# Reshaping a minibinder against TusD

Our target was TusD from Alteromonas, a subunit of a sulfurtransferase complex.

The target sequence: MLTYSMLITSAPYDGDRIRNAQQFAHALVDNPEANLLNIFFYQRGVLNANCLGIPPSGRFNVYKGWCEIATRGVISLQVCITAAGKRGIISQQEQDENDLPGHTLQAPFQQTGLADFFTQLHDADRLVQF

The starting binder, 81 residues long: GPLPEGAKVWSVVIPAEDDDGKRSVMLVVKADPDAPETAAEVRRRLHRRYPDNRAQIDRVLAAAVANPGKWDPVKLRVARQ

Predicted starting complex, target first:
């Protein structure tokens, strides 16, 4: 059995990268010889955690797709705190602390530091980037 | 794959978020016989990409080969790229 971590740096709906990432994640969840440990969203990838996104016509909702993967595989969806904050992917706590008009981050996505991601990689056999 | 100079490595480059990788990147390497590339192949690619960091890249790859099976993230301060 091989354990995987996934790193997502692509924005939703920008080409096929996220569609491919979600297909790969589903394949890992369906494979009894694979274990998907976590999915870490970094840089523009944090935009995948925006619960308020409206998919372009004819496209699946990327946010809901990640939620389905997390539920099916019991997988941690981790969002880089710094990358998220500067791109408007913020928690309700950050909304309140900064007196902002709204928030975008909610369960099952959780904030994680880049250092914590590297610590988790000690338990991964593979790291795959989209 | 062959070891030690043919040692296989996984490698990922992650730009630092504070400047979008303009001044620094994280080089994340793991020596692993199942990896698709040799350390020599990765070295050539990284030297081309980051020509001012050749010595540091060599040290990172050597450290990973000396301590296989662990991811070893190292921050590289890169010149204007």
């Amino acid at each position: 059995m091989l354990t995987y971590s996934m790193l997502i740096t692509s924005a939703p709906y920008d080409g096929d990268r996220i569609r491919n990432a979600q297909q790969f994640a589903h394949a890992l969840v369906d494979n009894p010889e694979a274990n998907l440990l976590n999915i870490f969203f970094y840089q523009r990838g944090v935009l995948n955690a925006n619960c308020l996104g409206i998919p372009p016509s004819g496209r699946f909702n990327v946010y809901k797709g990640w939620c389905e993967i997390a539920t099916r595989g019991v997988i941690s969806l981790q969002v880089c705190i710094t990358a998220a904050g500067k791109r408007g992917i913020i928690s309700q706590q950050e909304q309140d602390e900064n007196d902002l008009p709204g928030h975008t981050l909610q369960a099952p996505f959780q904030q994680t530091g880049l250092a914590d991601f590297f610590t988790q990689l000690h338990d991964a056999d593979r790291l795959v980037q989209f | 794959g062959p070891l030690p100079e043919g040692a296989k490595v996984w490698s990922v480059v992650i730009p630092a978020e504070d400047d979008d990788g303009k001044r620094s990147v994280m080089l994340v390497v793991k020596a692993d016989p199942d990896a698709p590339e040799t350390a020599a192949e990765v070295r050539r690619r990284l030297h081309r990409r980051y020509p001012d960091n050749r010595a540091q890249i060599d040290r990172v790859l050597a450290a990973a080969v000396a301590n296989p099976g662990k991811w070893d993230p190292v921050k590289l301060r890169v010149a204007r790229q």

The site on TusD combined helix residues, including T82, K86, L114, F118 and L121, with strand residues such as Y42, R126, L127 and Q129, and loop residues Q43, A124 and D125. Every structure and outcome here was computed, and none comes from a binding experiment. Each trial placed its substitutions in the current lead, meaning the best binder so far.

## Trial 1: V to R at position 28

We began in the binder's second strand, where V28 rested against the target's F118. With R there, predicted binding was far weaker. No reliable pose emerged, probably because a long, charged side chain suited this nonpolar contact poorly. We kept the starting design.

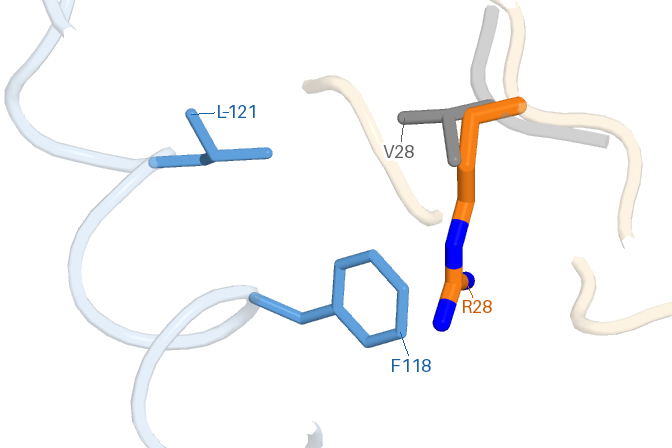
V to R at position 28, overlaid on the earlier pose near F118 and L121, with the old side chain gray, the new one orange and target residues blue. In every panel, a dashed line is a polar contact in that particular model; a bond that most other predictions lack is treated as absent in the text.

## Trial 2: M to H at position 26

Along the same strand, M26 also leaned on the target's F118. Predicted affinity was higher with H, and this variant became the current lead. H26 kept that contact and reached the target's L114 as well, so its flat ring may have fitted the helix surface better than the flexible methionine.

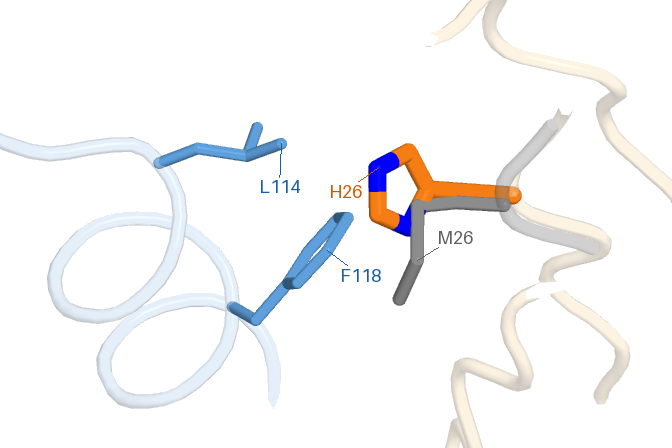
M to H at position 26, beside the target's L114 and F118.

## Trial 3: V to Q at position 13, E to I at position 17

V13, in the first strand, only grazed the target's Q129. The binder's loop residue E17 made a backbone hydrogen bond to Y42, lay against Y42 and A83, and formed salt bridges with K86 and R87. The pair was expected to hurt badly and was dropped. The complex could not be placed with confidence. Losing the acidic group was a plausible cause, though Q13 could have contributed.

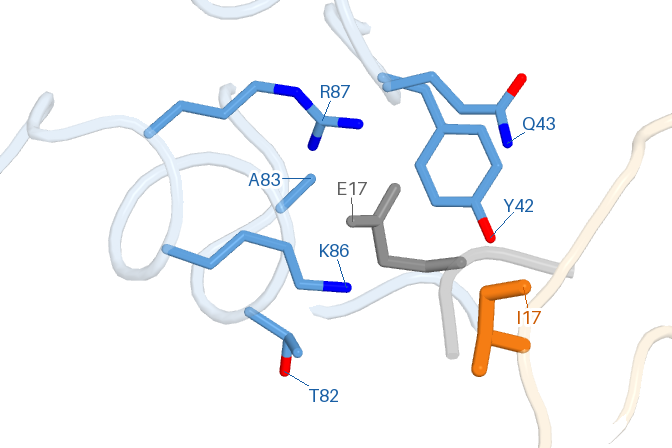
E to I at position 17, overlaid on the earlier pose near the target's Y42, A83, K86 and R87.

## Trial 4: E to Y at position 17

Here E17, with its hold on the target's Y42 and its salt bridges, was replaced alone. Predicted affinity was much lower, so the glutamate stayed. Y17 found no lasting contact, and the binder's P15 came away from the target's Q43. A bulky, neutral ring apparently could not stand in for a carboxylate beside these basic residues.

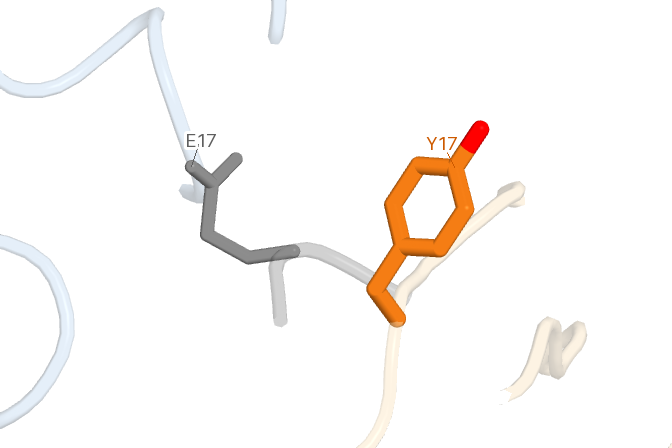
E to Y at position 17, with the old binder overlaid on the new pose and no target residue close enough to draw.

## Trial 5: D to S at position 18

Next door in the loop, D18 had no persistent contact with TusD. Serine made predicted binding far weaker and was set aside. There was no dependable pose, and the contacts did not explain why. The aspartate may have shaped the loop or complemented nearby positive charge.

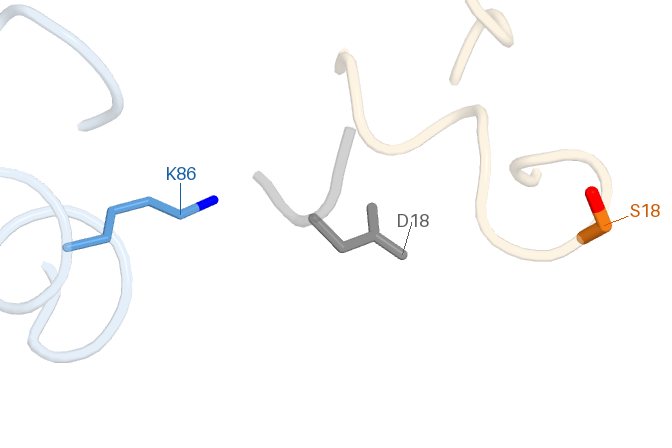
D to S at position 18, overlaid on the earlier pose near the target's K86.

## Trial 6: W to R at position 10, R to S at position 54

W10, in the first strand, lay against the target's R126, while R54, in the second helix, had no regular partner on the target. Together the substitutions were expected to hurt greatly, and neither was kept. The pose became uncertain. Facing one arginine with another may have caused repulsion, but an effect of S54 on the fold could not be excluded.

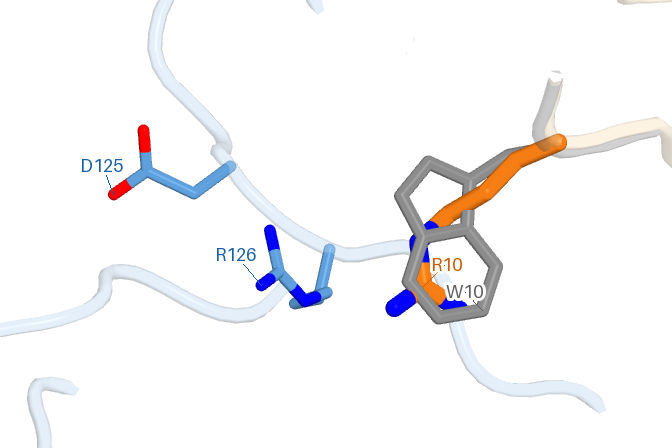
W to R at position 10, overlaid on the earlier pose beside the target's D125 and R126.

## Trial 7: W to I at position 71

The binder's loop residue W71 covered the target's L121, R126 and L127 and hydrogen-bonded to the backbone of A124. With isoleucine, predicted affinity was far lower, and W71 remained. No convincing pose was found. Isoleucine, though hydrophobic, lacks both the broad ring and its hydrogen-bond donor, and either loss could have mattered.

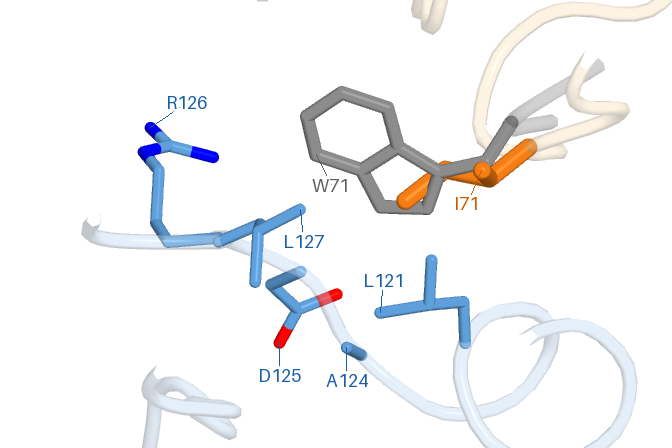
W to I at position 71, near the target's L121, A124, R126 and L127.

## Trial 8: E to I at position 17, K to R at position 30

E17 still engaged the target's Y42, A83, K86 and R87. K30, in the second strand, hydrogen-bonded to the backbone of the target's D125, close to the like charge of R126. Predicted binding was much weaker, and the current lead stood. Again no trustworthy pose formed. Sharing I17 with trial 3 cast suspicion on that residue, although neither trial isolated it.

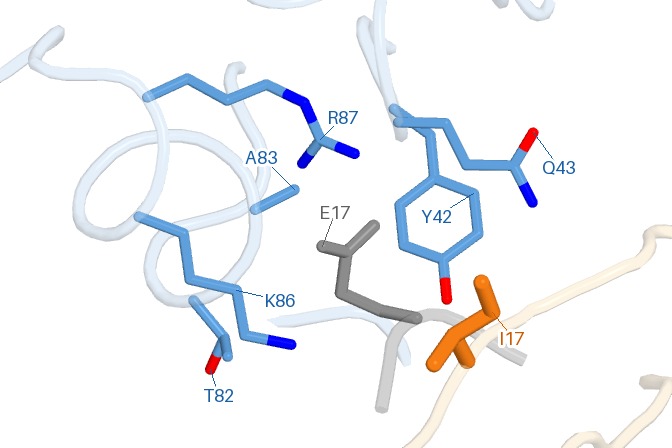
E to I at position 17, near the target's Y42, T82, K86 and R87.

## Trial 9: W to L at position 71

We returned to W71, which spanned the target's L121, R126 and L127 and bonded to A124. Leucine was expected to hurt severely, so it was not adopted. Like isoleucine, it gave no reliable pose, suggesting that differently branched aliphatic side chains shared the same shortcomings here.

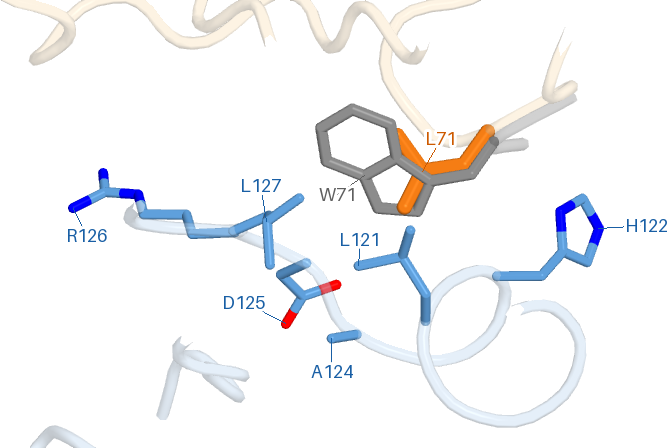
W to L at position 71, near the target's L121, A124, R126 and L127.

## Trial 10: P to Y at position 73

P73, in the third strand, sat against the target's F118. Predicted affinity was lower with tyrosine, and proline was retained. Y73 still touched F118, but the binder's P15 lost a backbone hydrogen bond to the target's Q43. The larger ring may have nudged the binder out of position.

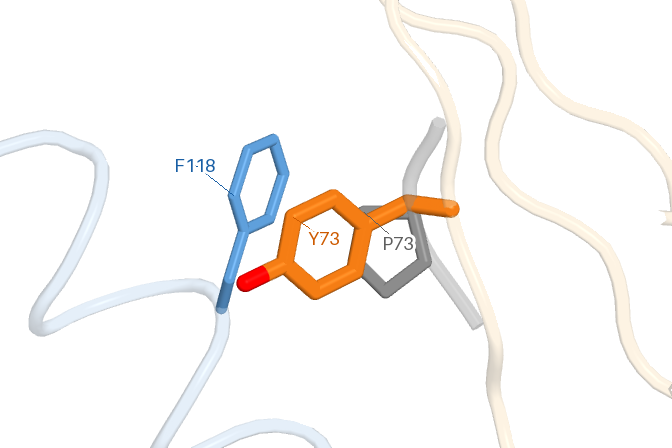
P to Y at position 73, beside the target's F118.

## Trial 11: W to F at position 10, A to G at position 16

W10 rested on the target's R126, and the binder's loop residue A16 brushed Y42 and Q43. This pair was expected to help, and both substitutions entered the current lead.

F10 stayed on R126, as an aromatic face can against an arginine, while G16 just skimmed Y42. The binder's E17 gained contact with T82 but lost its salt bridge to R87, and P15 lost its backbone bond to Q43. Glycine may have let the loop resettle, but neither substitution could be credited alone.

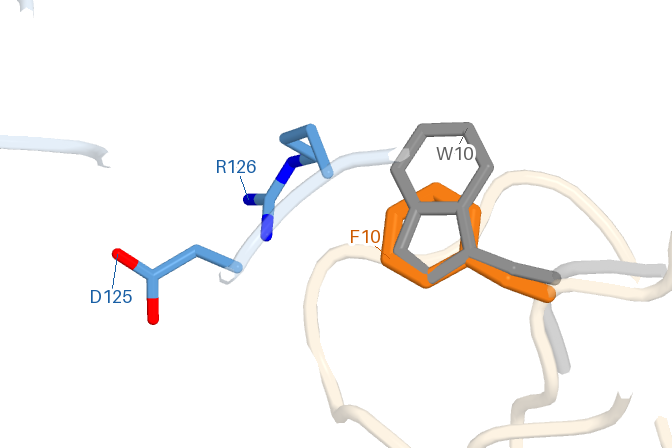
W to F at position 10, beside the target's D125 and R126.

## Trial 12: G to V at position 16, W to F at position 71

G16 lightly touched the target's Y42, while W71 held its patch on L121, R126 and L127 and its bond to A124. Predicted binding was far weaker, and we discarded both substitutions. The pose was unresolved. Phenylalanine, like the earlier replacements, was smaller and lacked tryptophan's donor, but valine might also have restricted the loop.

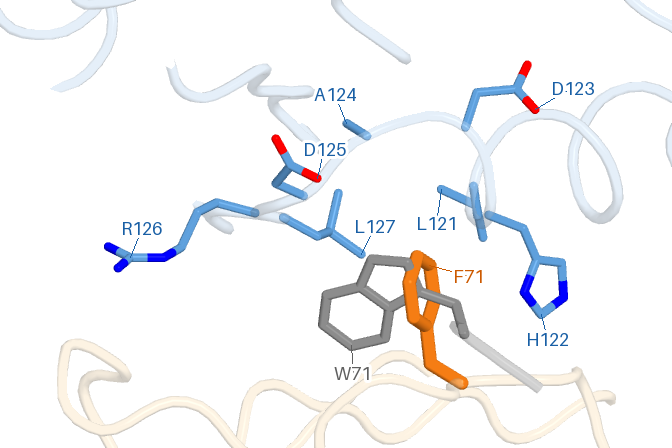
W to F at position 71, near the target's L121, A124, R126 and L127.

## Trial 13: V to N at position 12

V12, in the first strand, lay against the target's L127. Asparagine gave higher predicted affinity and was carried forward.

N12 kept the L127 contact and added a hydrogen bond to the target's Q129. The binder's V13 and G16 gained backbone hydrogen bonds to Q129 and Q43, respectively, while E17 no longer packed against T82. A small amide probably suited this spot because it could meet a polar partner while still covering the leucine.

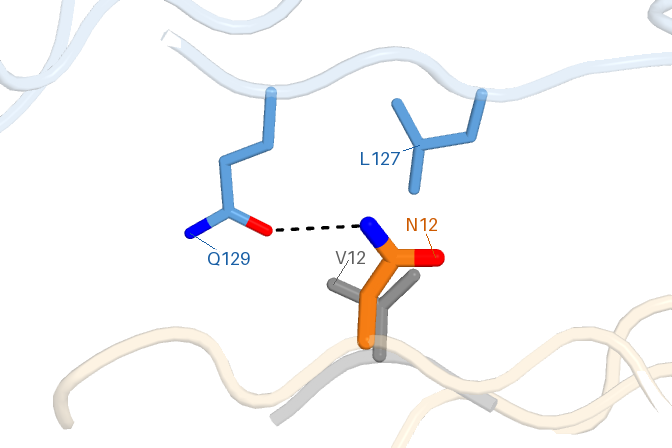
V to N at position 12, beside the target's L127 and Q129.

## Trial 14: P to D at position 4

P4 lay in a loop near the binder's amino terminus, without a stable target contact. Predicted binding was essentially unchanged by aspartate, so the current lead stayed. D4 found no steady partner either, consistent with a position outside the interface.

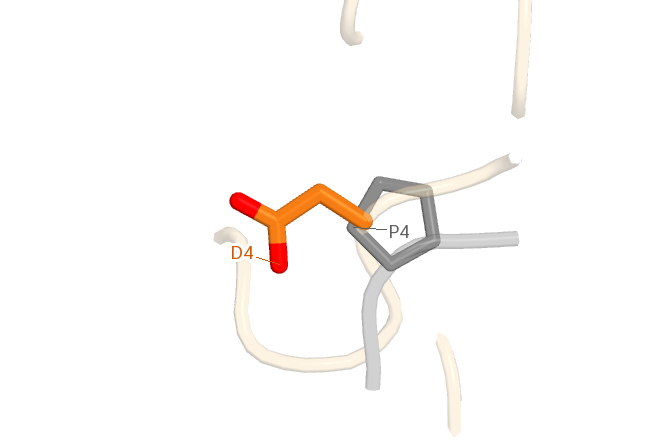
P to D at position 4, with no target residue near enough to draw.

## Trial 15: E to L at position 5

Its loop neighbor E5 likewise made no lasting contact with TusD. Leucine left predicted affinity about the same and was not kept. L5 did not engage the target, and although the binder's G16 lost its backbone bond to Q43, that seemed to matter little.

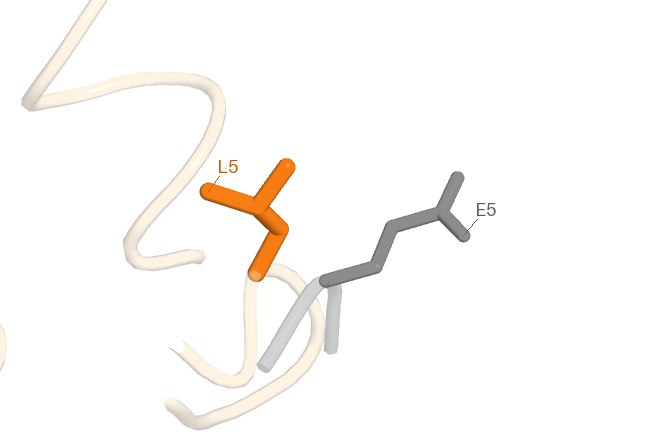
E to L at position 5, with no target residue within drawing range.

## Trial 16: D to E at position 34

The binder's loop residue D34 formed a salt bridge with the target's R126. Glutamate was expected neither to help nor to hurt appreciably, and D34 stayed. E34 preserved the bridge, though the binder's V13 and G16 lost their backbone bonds to Q129 and Q43. Either acid's length apparently served.

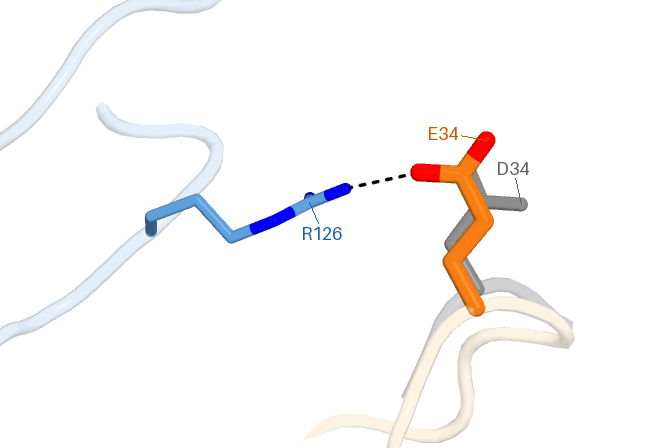
D to E at position 34, beside the target's R126.

## Trial 17: N to L at position 12, E to M at position 17

N12 touched the target's L127 and hydrogen-bonded to Q129. By now E17 lay against the target's Y42 and L114, with a backbone bond to Y42 and a hydrogen bond to T82. Predicted affinity was much lower for the pair, and neither was adopted.

L12 contacted L127 and Q129, while M17 contacted Y42 and T82 and kept its backbone bond. However, their hydrogen bonds to Q129 and T82 vanished, as did the binder's V13 backbone bond to Q129. Nonpolar packing seemingly could not replace these polar interactions, though the two effects were inseparable.

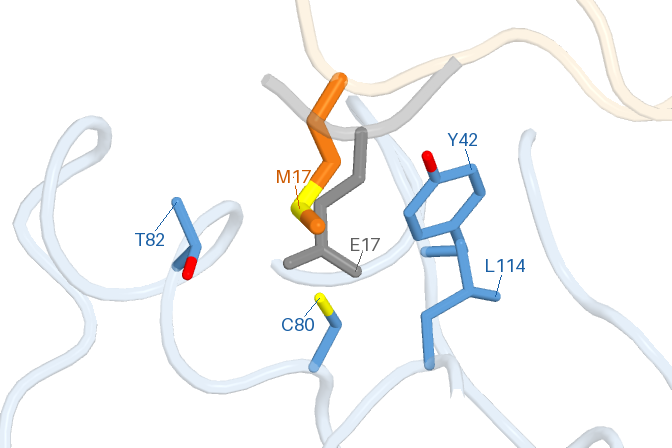
E to M at position 17, near the target's Y42, C80, T82 and L114.

## The resulting design

The best design came from trial 13 and carried W to F at position 10, V to N at position 12, A to G at position 16 and M to H at position 26. Its predicted binding was far stronger than the starting binder's, with a confidently modelled interface.

Its sequence: GPLPEGAKVFSNVIPGEDDDGKRSVHLVVKADPDAPETAAEVRRRLHRRYPDNRAQIDRVLAAAVANPGKWDPVKLRVARQ

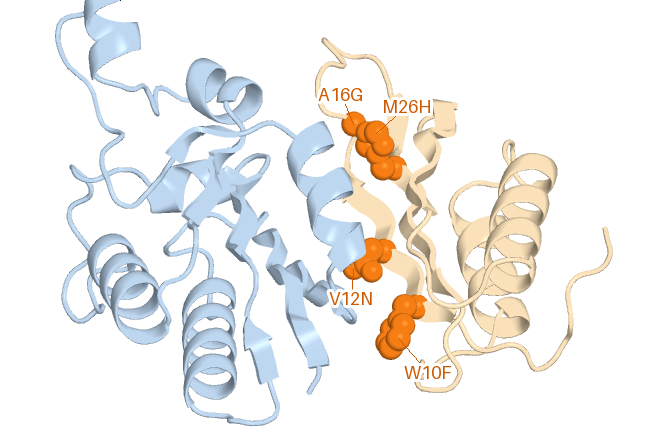
The whole final complex, with the target pale blue, the binder pale orange and side chains that differ from the start as orange spheres.

## What TusD wants from a binder

Around the target's F118, the predictions favored compact packing from the binder's H26, V28 and P73, alongside the untested I14. They favored tryptophan at binder position 71, covering L121, R126 and L127 while bonding to A124. The target's R126 was met by an aromatic ring at position 10 and acids at 32 and 34, with either D or E serving at 34.

Toward the target's Q129, Q43 and Y42, the predictions favored a small amide at binder position 12 and backbone hydrogen bonds along positions 13 to 17, with E17 and D18 retained. G16 was favored together with F10, while positions 4 and 5 tolerated the changes tried.

The predictions argued against arginine at 28, tyrosine at 73, serine at 18, smaller side chains at 71 and nonpolar or aromatic replacements at 17. Arginine at 10 was also suspect, although it was never tested alone.